Researcher: Which surface of the flagellar motor switch protein FliN, from Hyphomicrobiales, does this 80-residue minibinder cover?

Target: MSFDEAVSPADPAPHLGALMDIPLSVQVVLGGTTMPVANLMKLGRGAVIPLDHRVGQPVDIVVNGRVIARGDMTVIEGESERLGVSLTEIVGQAAKL

Starting binder: SRLIERIRELIRKIRNGEISQEEAMYDVADIVLEAQEEGNTQAMEDLLVLFIQLYHFPNRPMSEVEEMLEEILEEAEAAQ

Predicted starting complex, target first:
């Protein structure tokens, strides 16, 4: 930094470009359940855990433990089929899971 | 740390009615970049989520913005 920049006008507004390039880890949550520890200890291969979401109910899009959006599971066409989520809602209050 | 101080100052501005939500959104963006520079990934991601929420919902009550920042501050202080 040169001495000449010390007399420049006020600092410019923040550059959003750098922020837009930051990678975020995005998770999809299909649902959850609550059970006693005893029940959890009884689970074995083949057990079915019922979730609090129904078939067709939108799944949650989660960043850093907060729901930011919801959407429908889908399959993305490509060399190998991949799961995706088609967003249906952007969540106004990012509640912690 | 400088990150913690900046979050506290933003909360103070909101509490005192000194800034609008749009102004707070830009301050949050600046603090995201500071968290990134300090290597505080958790705070950076929390602040980014807040930025996204402010961007999509620009008419949010400022008391809610303050509350969201207080949660982020508590987590950032606990991580020190």
């Amino acid at each position: 930094m040169s001495f000449d920049e010390a007399v420049s006008p006020a600092d410019p507004a923040p550059h959003l470009g750098a922020l837009m390039d930051i990678p975020l880890s995005v998770q999809v949550v299909l649902g959850g359940t609550t059970m006693p520890v005893a029940n959890l200890m009884k689970l074995g291969r083949g057990a079915v855990i019922p979730l609090d979401h129904r078939v067709g109910q939108p799944v949650d899009i989660v960043v850093n433990g907060r729901v930011i959006a919801r959407g429908d599971m889908t399959v993305i066409e490509g060399e190998s089929e991949r799961l995706g989520v088609s967003l249906t809602e952007i969540v106004g209050q990012a509640a912690k899971l | 740390s400088r990150l913690i101080e900046r979050i506290r100052e933003l909360i103070r501005k909101i509490r005192n009615g000194e800034i609008s939500q749009e102004e707070a959104m830009y301050d949050v963006a600046d603090i995201v970049l500071e968290a990134q520079e300090e290597g505080n990934t958790q705070a950076m991601e929390d602040l980014l989520v807040l930025f996204i929420q402010l961007y999509h919902f620009p008419n949010r009550p400022m008391s809610e913005v303050e509350e969201m920042l207080e949660e982020i501050l508590e987590e950032a202080e606990a991580a020190q």

Modeller: It covers a largely hydrophobic stretch from target Leu16 to Leu24, a more polar patch around Asn64 and Arg66, and Ile90 with the following loop. All structures and binding outcomes here are computed, not measured.

Researcher: Binder Leu48 rests against target Leu19, Ile22 and Leu24, while binder Glu64 grazes target Gln93. Does Leu48Gln + Glu64Lys bring stronger binding?

Modeller: No, predicted binding weakens. The variant has no reliable pose. Burying polar glutamine may be costly, but the charge reversal could also matter.

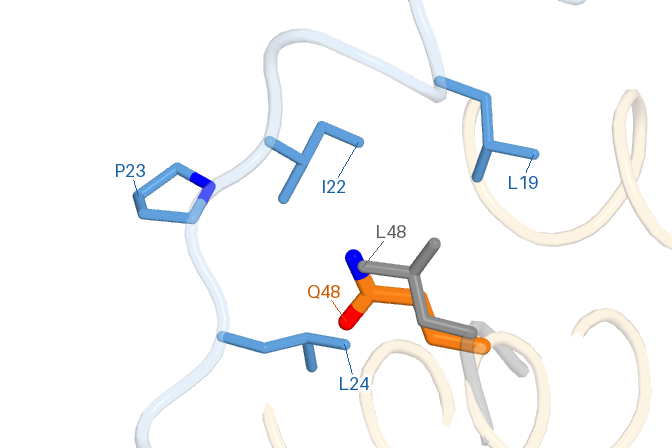
Leu48Gln beside target Leu19, Ile22 and Leu24, with the old side chain gray, the new orange and the target blue. Throughout, dashed lines are the polar contacts of just the one model drawn; only those that persist from model to model count as bonds in the text.

Researcher: Binder Tyr26 touches target Leu16, and binder Phe57 covers target Ile90, Val91 and Gly92. Does Tyr26Ile + Phe57Gln improve binding?

Modeller: No, it makes predicted binding worse. Isoleucine only brushes target His15, glutamine keeps just target Gly92, and binder Gln53 loses its hydrogen bond to the target's Val91 backbone. Losing either ring could be responsible.

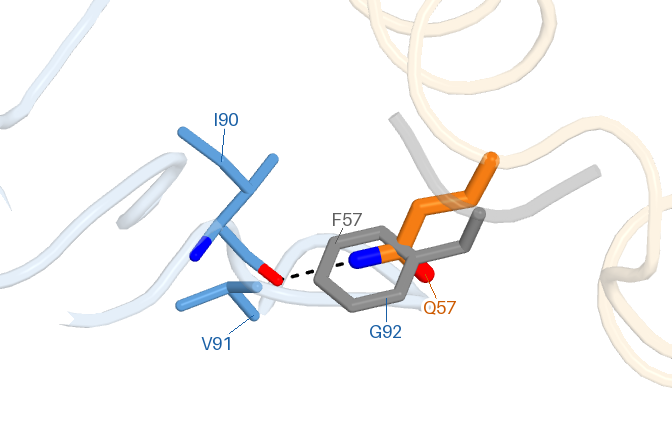
Phe57Gln beside target Ile90, Val91 and Gly92.

Researcher: Binder Ala29 lightly touches target Leu16 and Leu19, as binder Glu64 does target Gln93. Will the target be bound less tightly after Ala29Glu + Glu64Asp?

Modeller: Yes, less tightly, in the prediction. No dependable pose emerges, though a larger, charged residue beside two leucines is a plausible problem.

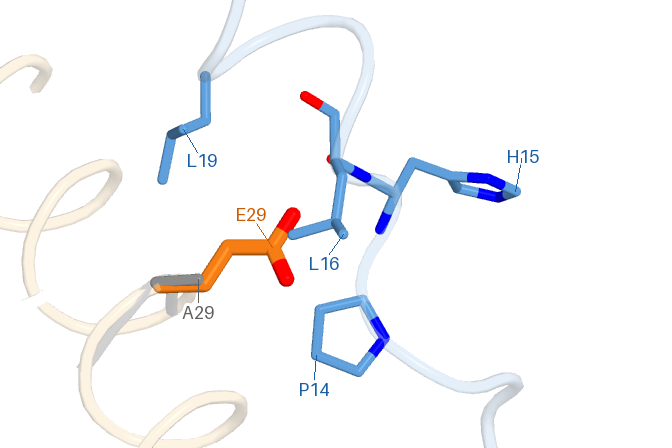
Ala29Glu, overlaid on the earlier pose, near target Leu16 and Leu19.

Researcher: Binder Glu45 lies against target Leu24 and Asn64. Does Glu45Leu render the binder less effective?

Modeller: No, it is predicted to bind more effectively, and becomes the current lead. Leucine retains only target Asn64, so the contacts don't explain the gain.

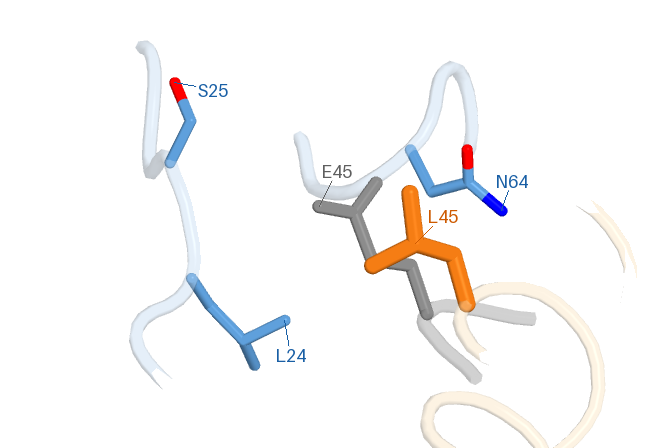
Glu45Leu beside target Leu24 and Asn64.

Researcher: Binder Tyr26 now skims target Ala13 and Leu16. Would a Tyr26Glu variant lose grip?

Modeller: No, its modelled grip stays about the same, and the current lead stands. Glutamate skims target Ala13 and His15, and binder Glu75 gains a salt bridge to target Arg66. The ring's light contacts seem dispensable.

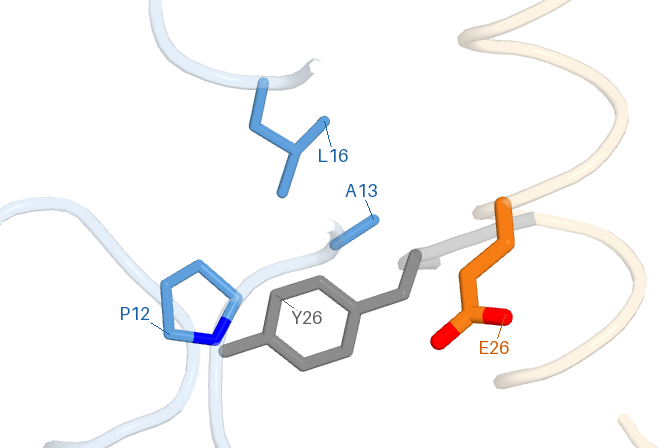
Tyr26Glu near target Pro12, Ala13 and Leu16.

Researcher: Binder Leu48 meets target Leu19, Ile22 and Leu24, and binder Phe51 meets target Leu16, Leu19 and Met20. Does Leu48Tyr + Phe51Val affect binding at all?

Modeller: Yes, it greatly weakens predicted binding. Tyrosine keeps leucine's partners and hydrogen-bonds to the target's Leu19 backbone, but valine loses target Leu16 and Met20. That lost coverage may be the cause, although tyrosine could also crowd its site.

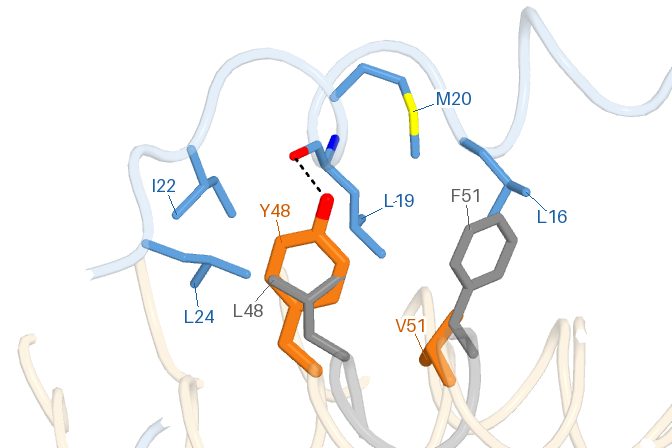
Leu48Tyr + Phe51Val among target Leu16, Leu19, Met20, Ile22 and Leu24.

Researcher: Binder Gln36 just reaches target Ile22, which binder Leu48 also touches. Does Gln36Glu + Leu48Val bind more strongly than the current lead?

Modeller: No, predicted binding roughly matches it, so neither edit stays. Glutamate makes no lasting contact and valine keeps only target Leu24. A new hydrogen bond from binder Asp30 to target His15 may compensate.

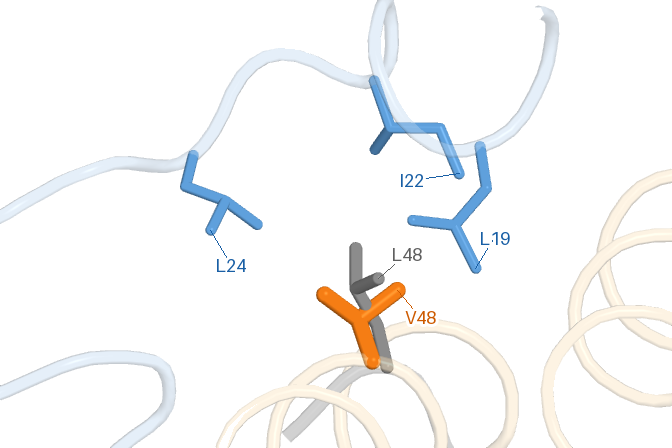
Leu48Val beside target Leu19, Ile22 and Leu24.

Researcher: Binder Glu75 forms a salt bridge with target Lys96, and binder Leu48 still occupies its hydrophobic patch. Does Leu48Ile + Glu75Gln improve binding?

Modeller: Yes, predicted binding improves, and both edits join the current lead. Isoleucine touches target Ile22 and Leu24, but it and binder Leu33 lose target Leu19, and the salt bridge disappears. These losses leave the gain unexplained.

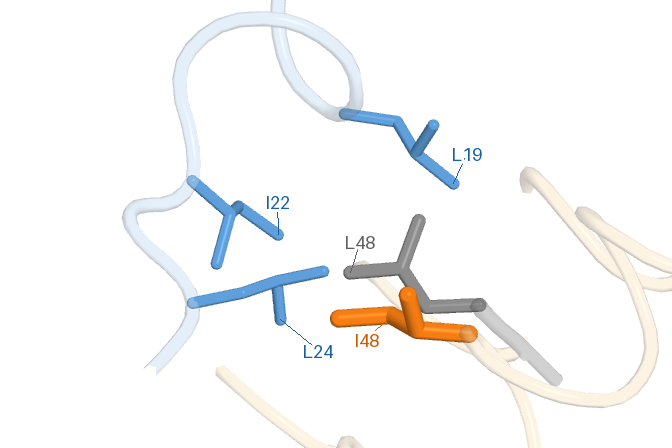
Leu48Ile beside target Leu19, Ile22 and Leu24.

Researcher: Binder Val49 sits against target Val63 and Arg66. Will the target be held less tightly after Val49Ile?

Modeller: No, about as tightly, by prediction, so valine stays. Isoleucine additionally reaches target Ile68, apparently too small an addition to matter here.

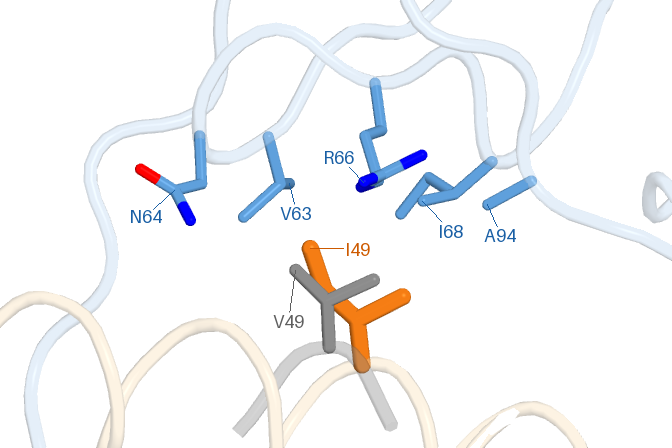
Val49Ile beside target Val63, Arg66 and Ile68.

Researcher: Binder Phe57, in a loop, spans target Ile90 to Gly92. Does Phe57Leu make the binder less effective?

Modeller: Yes, it is expected to bind less effectively. Leucine misses target Val91, and binder Gln42 loses its hydrogen bond to target Asn64. Despite gains elsewhere, including a salt bridge, leucine seems an imperfect substitute for the flat ring.

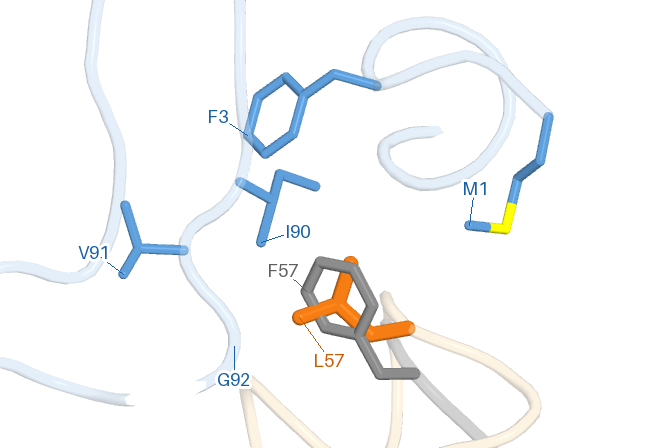
Phe57Leu beside target Ile90, Val91 and Gly92.

Researcher: Binder Leu45 touches target Asn64, while binder Asn59 has no stable partner. Would Leu45Phe + Asn59Glu lose grip?

Modeller: Yes, its predicted grip loosens. Phenylalanine adds target Leu24 and glutamate remains unengaged, but binder Gln42 loses its bond to target Asn64. The bulky ring may disturb that polar site, though the added charge could contribute.

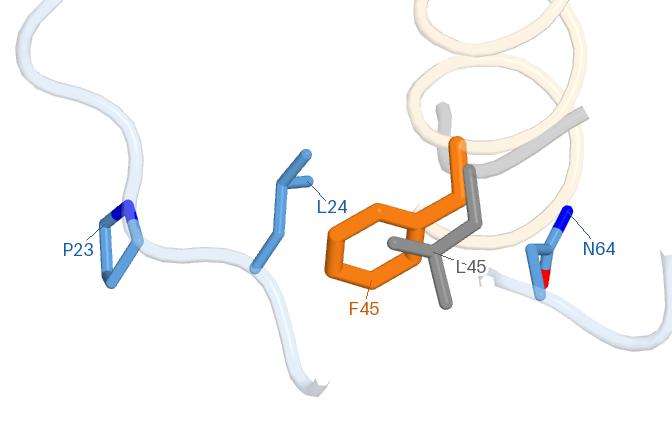
Leu45Phe beside target Pro23, Leu24 and Asn64.

Researcher: With binder Val49 on target Val63 and Arg66, and binder Phe57 on target Ile90 to Gly92, does Val49Ile + Phe57Pro change binding?

Modeller: Yes, computed binding is far weaker. Isoleucine keeps valine's partners, but proline makes no sustained contact and the binder shifts position. Since Val49Ile alone is neutral, proline is the likely cause, removing the aromatic ring and constraining the loop.

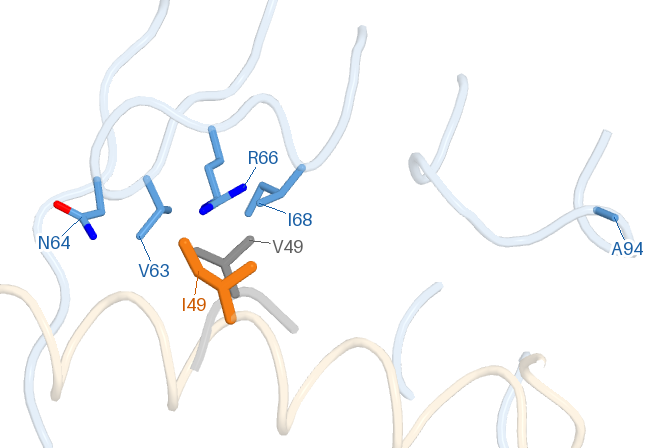
Val49Ile near target Val63, Asn64 and Arg66.

Researcher: Binder Gln42 hydrogen-bonds to target Asn64, next to binder Val49's partners, target Val63 and Arg66. Does Gln42Asn + Val49Ile bring stronger binding?

Modeller: Yes, stronger binding is predicted, making this the current lead. Asparagine bonds to target Asn64 through both backbone and side chain, isoleucine adds target Ile68, and binder Asp46 gains a salt bridge to target Arg66. Given Val49Ile's earlier neutrality, the shorter amide probably helps, alone or together with isoleucine.

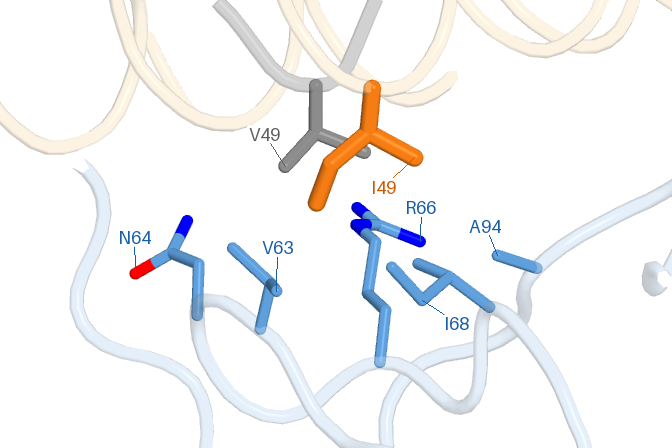
Val49Ile among target Val63, Asn64, Arg66 and Ile68.

Researcher: Binder Leu45 contacts target Asn64, and binder Ile52 grazes target Leu24. Does Leu45Glu + Ile52Phe improve binding?

Modeller: Yes, in the prediction, and both edits carry forward. The restored glutamate touches target Leu24 and Asn64, while phenylalanine reaches target Ile68 and Ile90. Bridging these hydrophobic strand residues plausibly drives the gain, since glutamate earlier trails leucine, but no variant isolates Ile52Phe.

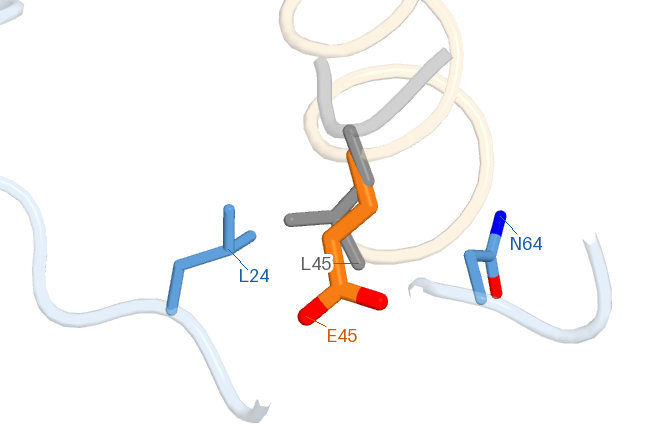
Leu45Glu beside target Leu24 and Asn64.

Researcher: Binder Arg60 hydrogen-bonds to the backbone of target Gly92, in the stretch binder Phe57 covers. Will binding be less tight after Phe57Glu + Arg60Val?

Modeller: Yes, less tight, as modelled. Glutamate bonds to that backbone instead but loses target Ile90 and Val91. Valine is unengaged, and binder Gln53 loses its bond to target Val91. A polar contact seemingly cannot replace ring and arginine together.

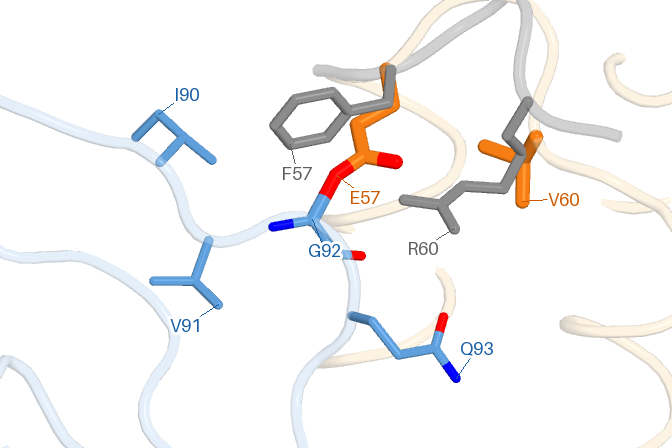
Phe57Glu + Arg60Val beside target Ile90 to Gln93.

Researcher: Binder Tyr26 now lies on target Ala13, His15 and Leu16, and binder Asn42 bonds to target Asn64. Does Tyr26Phe + Asn42Asp render the binder less effective?

Modeller: No, it is predicted to be about equally effective, and neither edit is kept. Phenylalanine retains only target Leu16, while aspartate preserves asparagine's bonds and adds a salt bridge to target Lys96. The effects may cancel, or both be small.

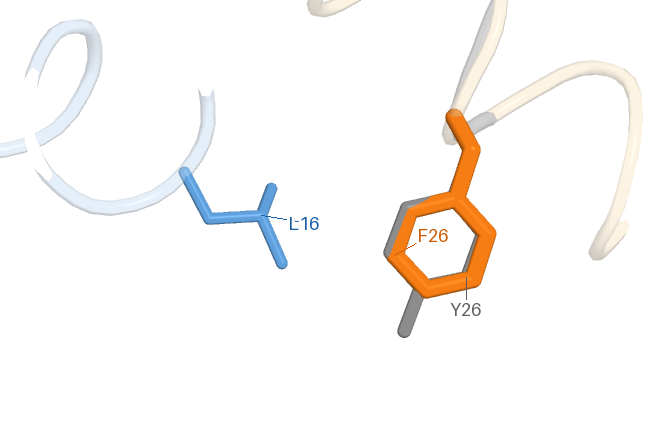
Tyr26Phe beside target Leu16, with the old binder overlaid on the new pose.

Researcher: Binder Leu33 touches target Ala18, and binder Phe57 still covers target Ile90 to Gly92. Would Leu33Phe + Phe57Ile lose grip?

Modeller: No, its expected grip is about the same, so the current lead stands. The new ring spreads over target His15, Ala18 and Leu19, while isoleucine keeps only target Ile90. That wider packing, with new hydrogen bonds elsewhere, may offset the loop's loss.

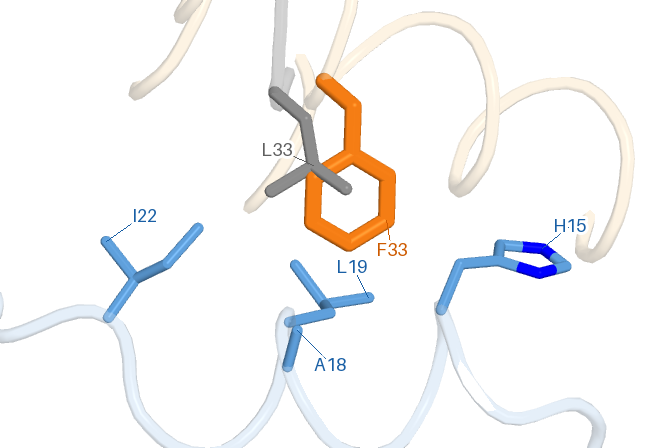
Leu33Phe beside target His15, Ala18 and Leu19.

Researcher: Which design is best overall?

Modeller: The one carrying Gln42Asn + Leu48Ile + Val49Ile + Ile52Phe + Glu75Gln, with Glu45 restored. It is predicted to bind far better than the start, through a confidently modelled interface.

Final binder: SRLIERIRELIRKIRNGEISQEEAMYDVADIVLEAQEEGNTNAMEDLIILFFQLYHFPNRPMSEVEEMLEEILEQAEAAQ

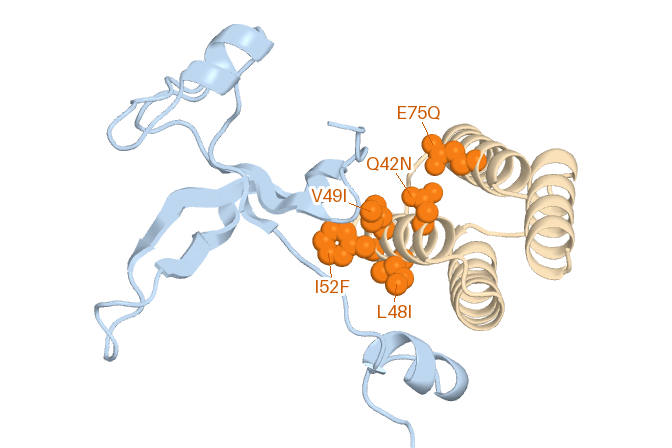
The final complex, with the target pale blue, the binder pale orange and changed side chains as orange spheres.

Researcher: What does this target want from a binder?

Modeller: The predictions favor a hydrophobic face on the binder's third helix: Ile48 against target Ile22 and Leu24, Ile49 against target Val63 and Ile68, Phe51 over target Leu16, Leu19 and Met20, and Phe52 across target Ile68 and Ile90. In the following loop they favor aromatic Phe57.

Around that face, they favor a short polar residue at binder position 42 for target Asn64, acidic Asp46 and Glu71 for target Arg66, and hydrogen-bond donors at binder positions 53 and 60 for the target's backbone. Binder position 26 is more tolerant, and extra salt bridges do not reliably help.

They argue against replacing binder Phe57, especially with proline. Shrinking binder Phe51, or placing glutamine or tyrosine at 48, glutamate at 29 or phenylalanine at 45, also looks unfavorable, though those warnings rest on paired edits.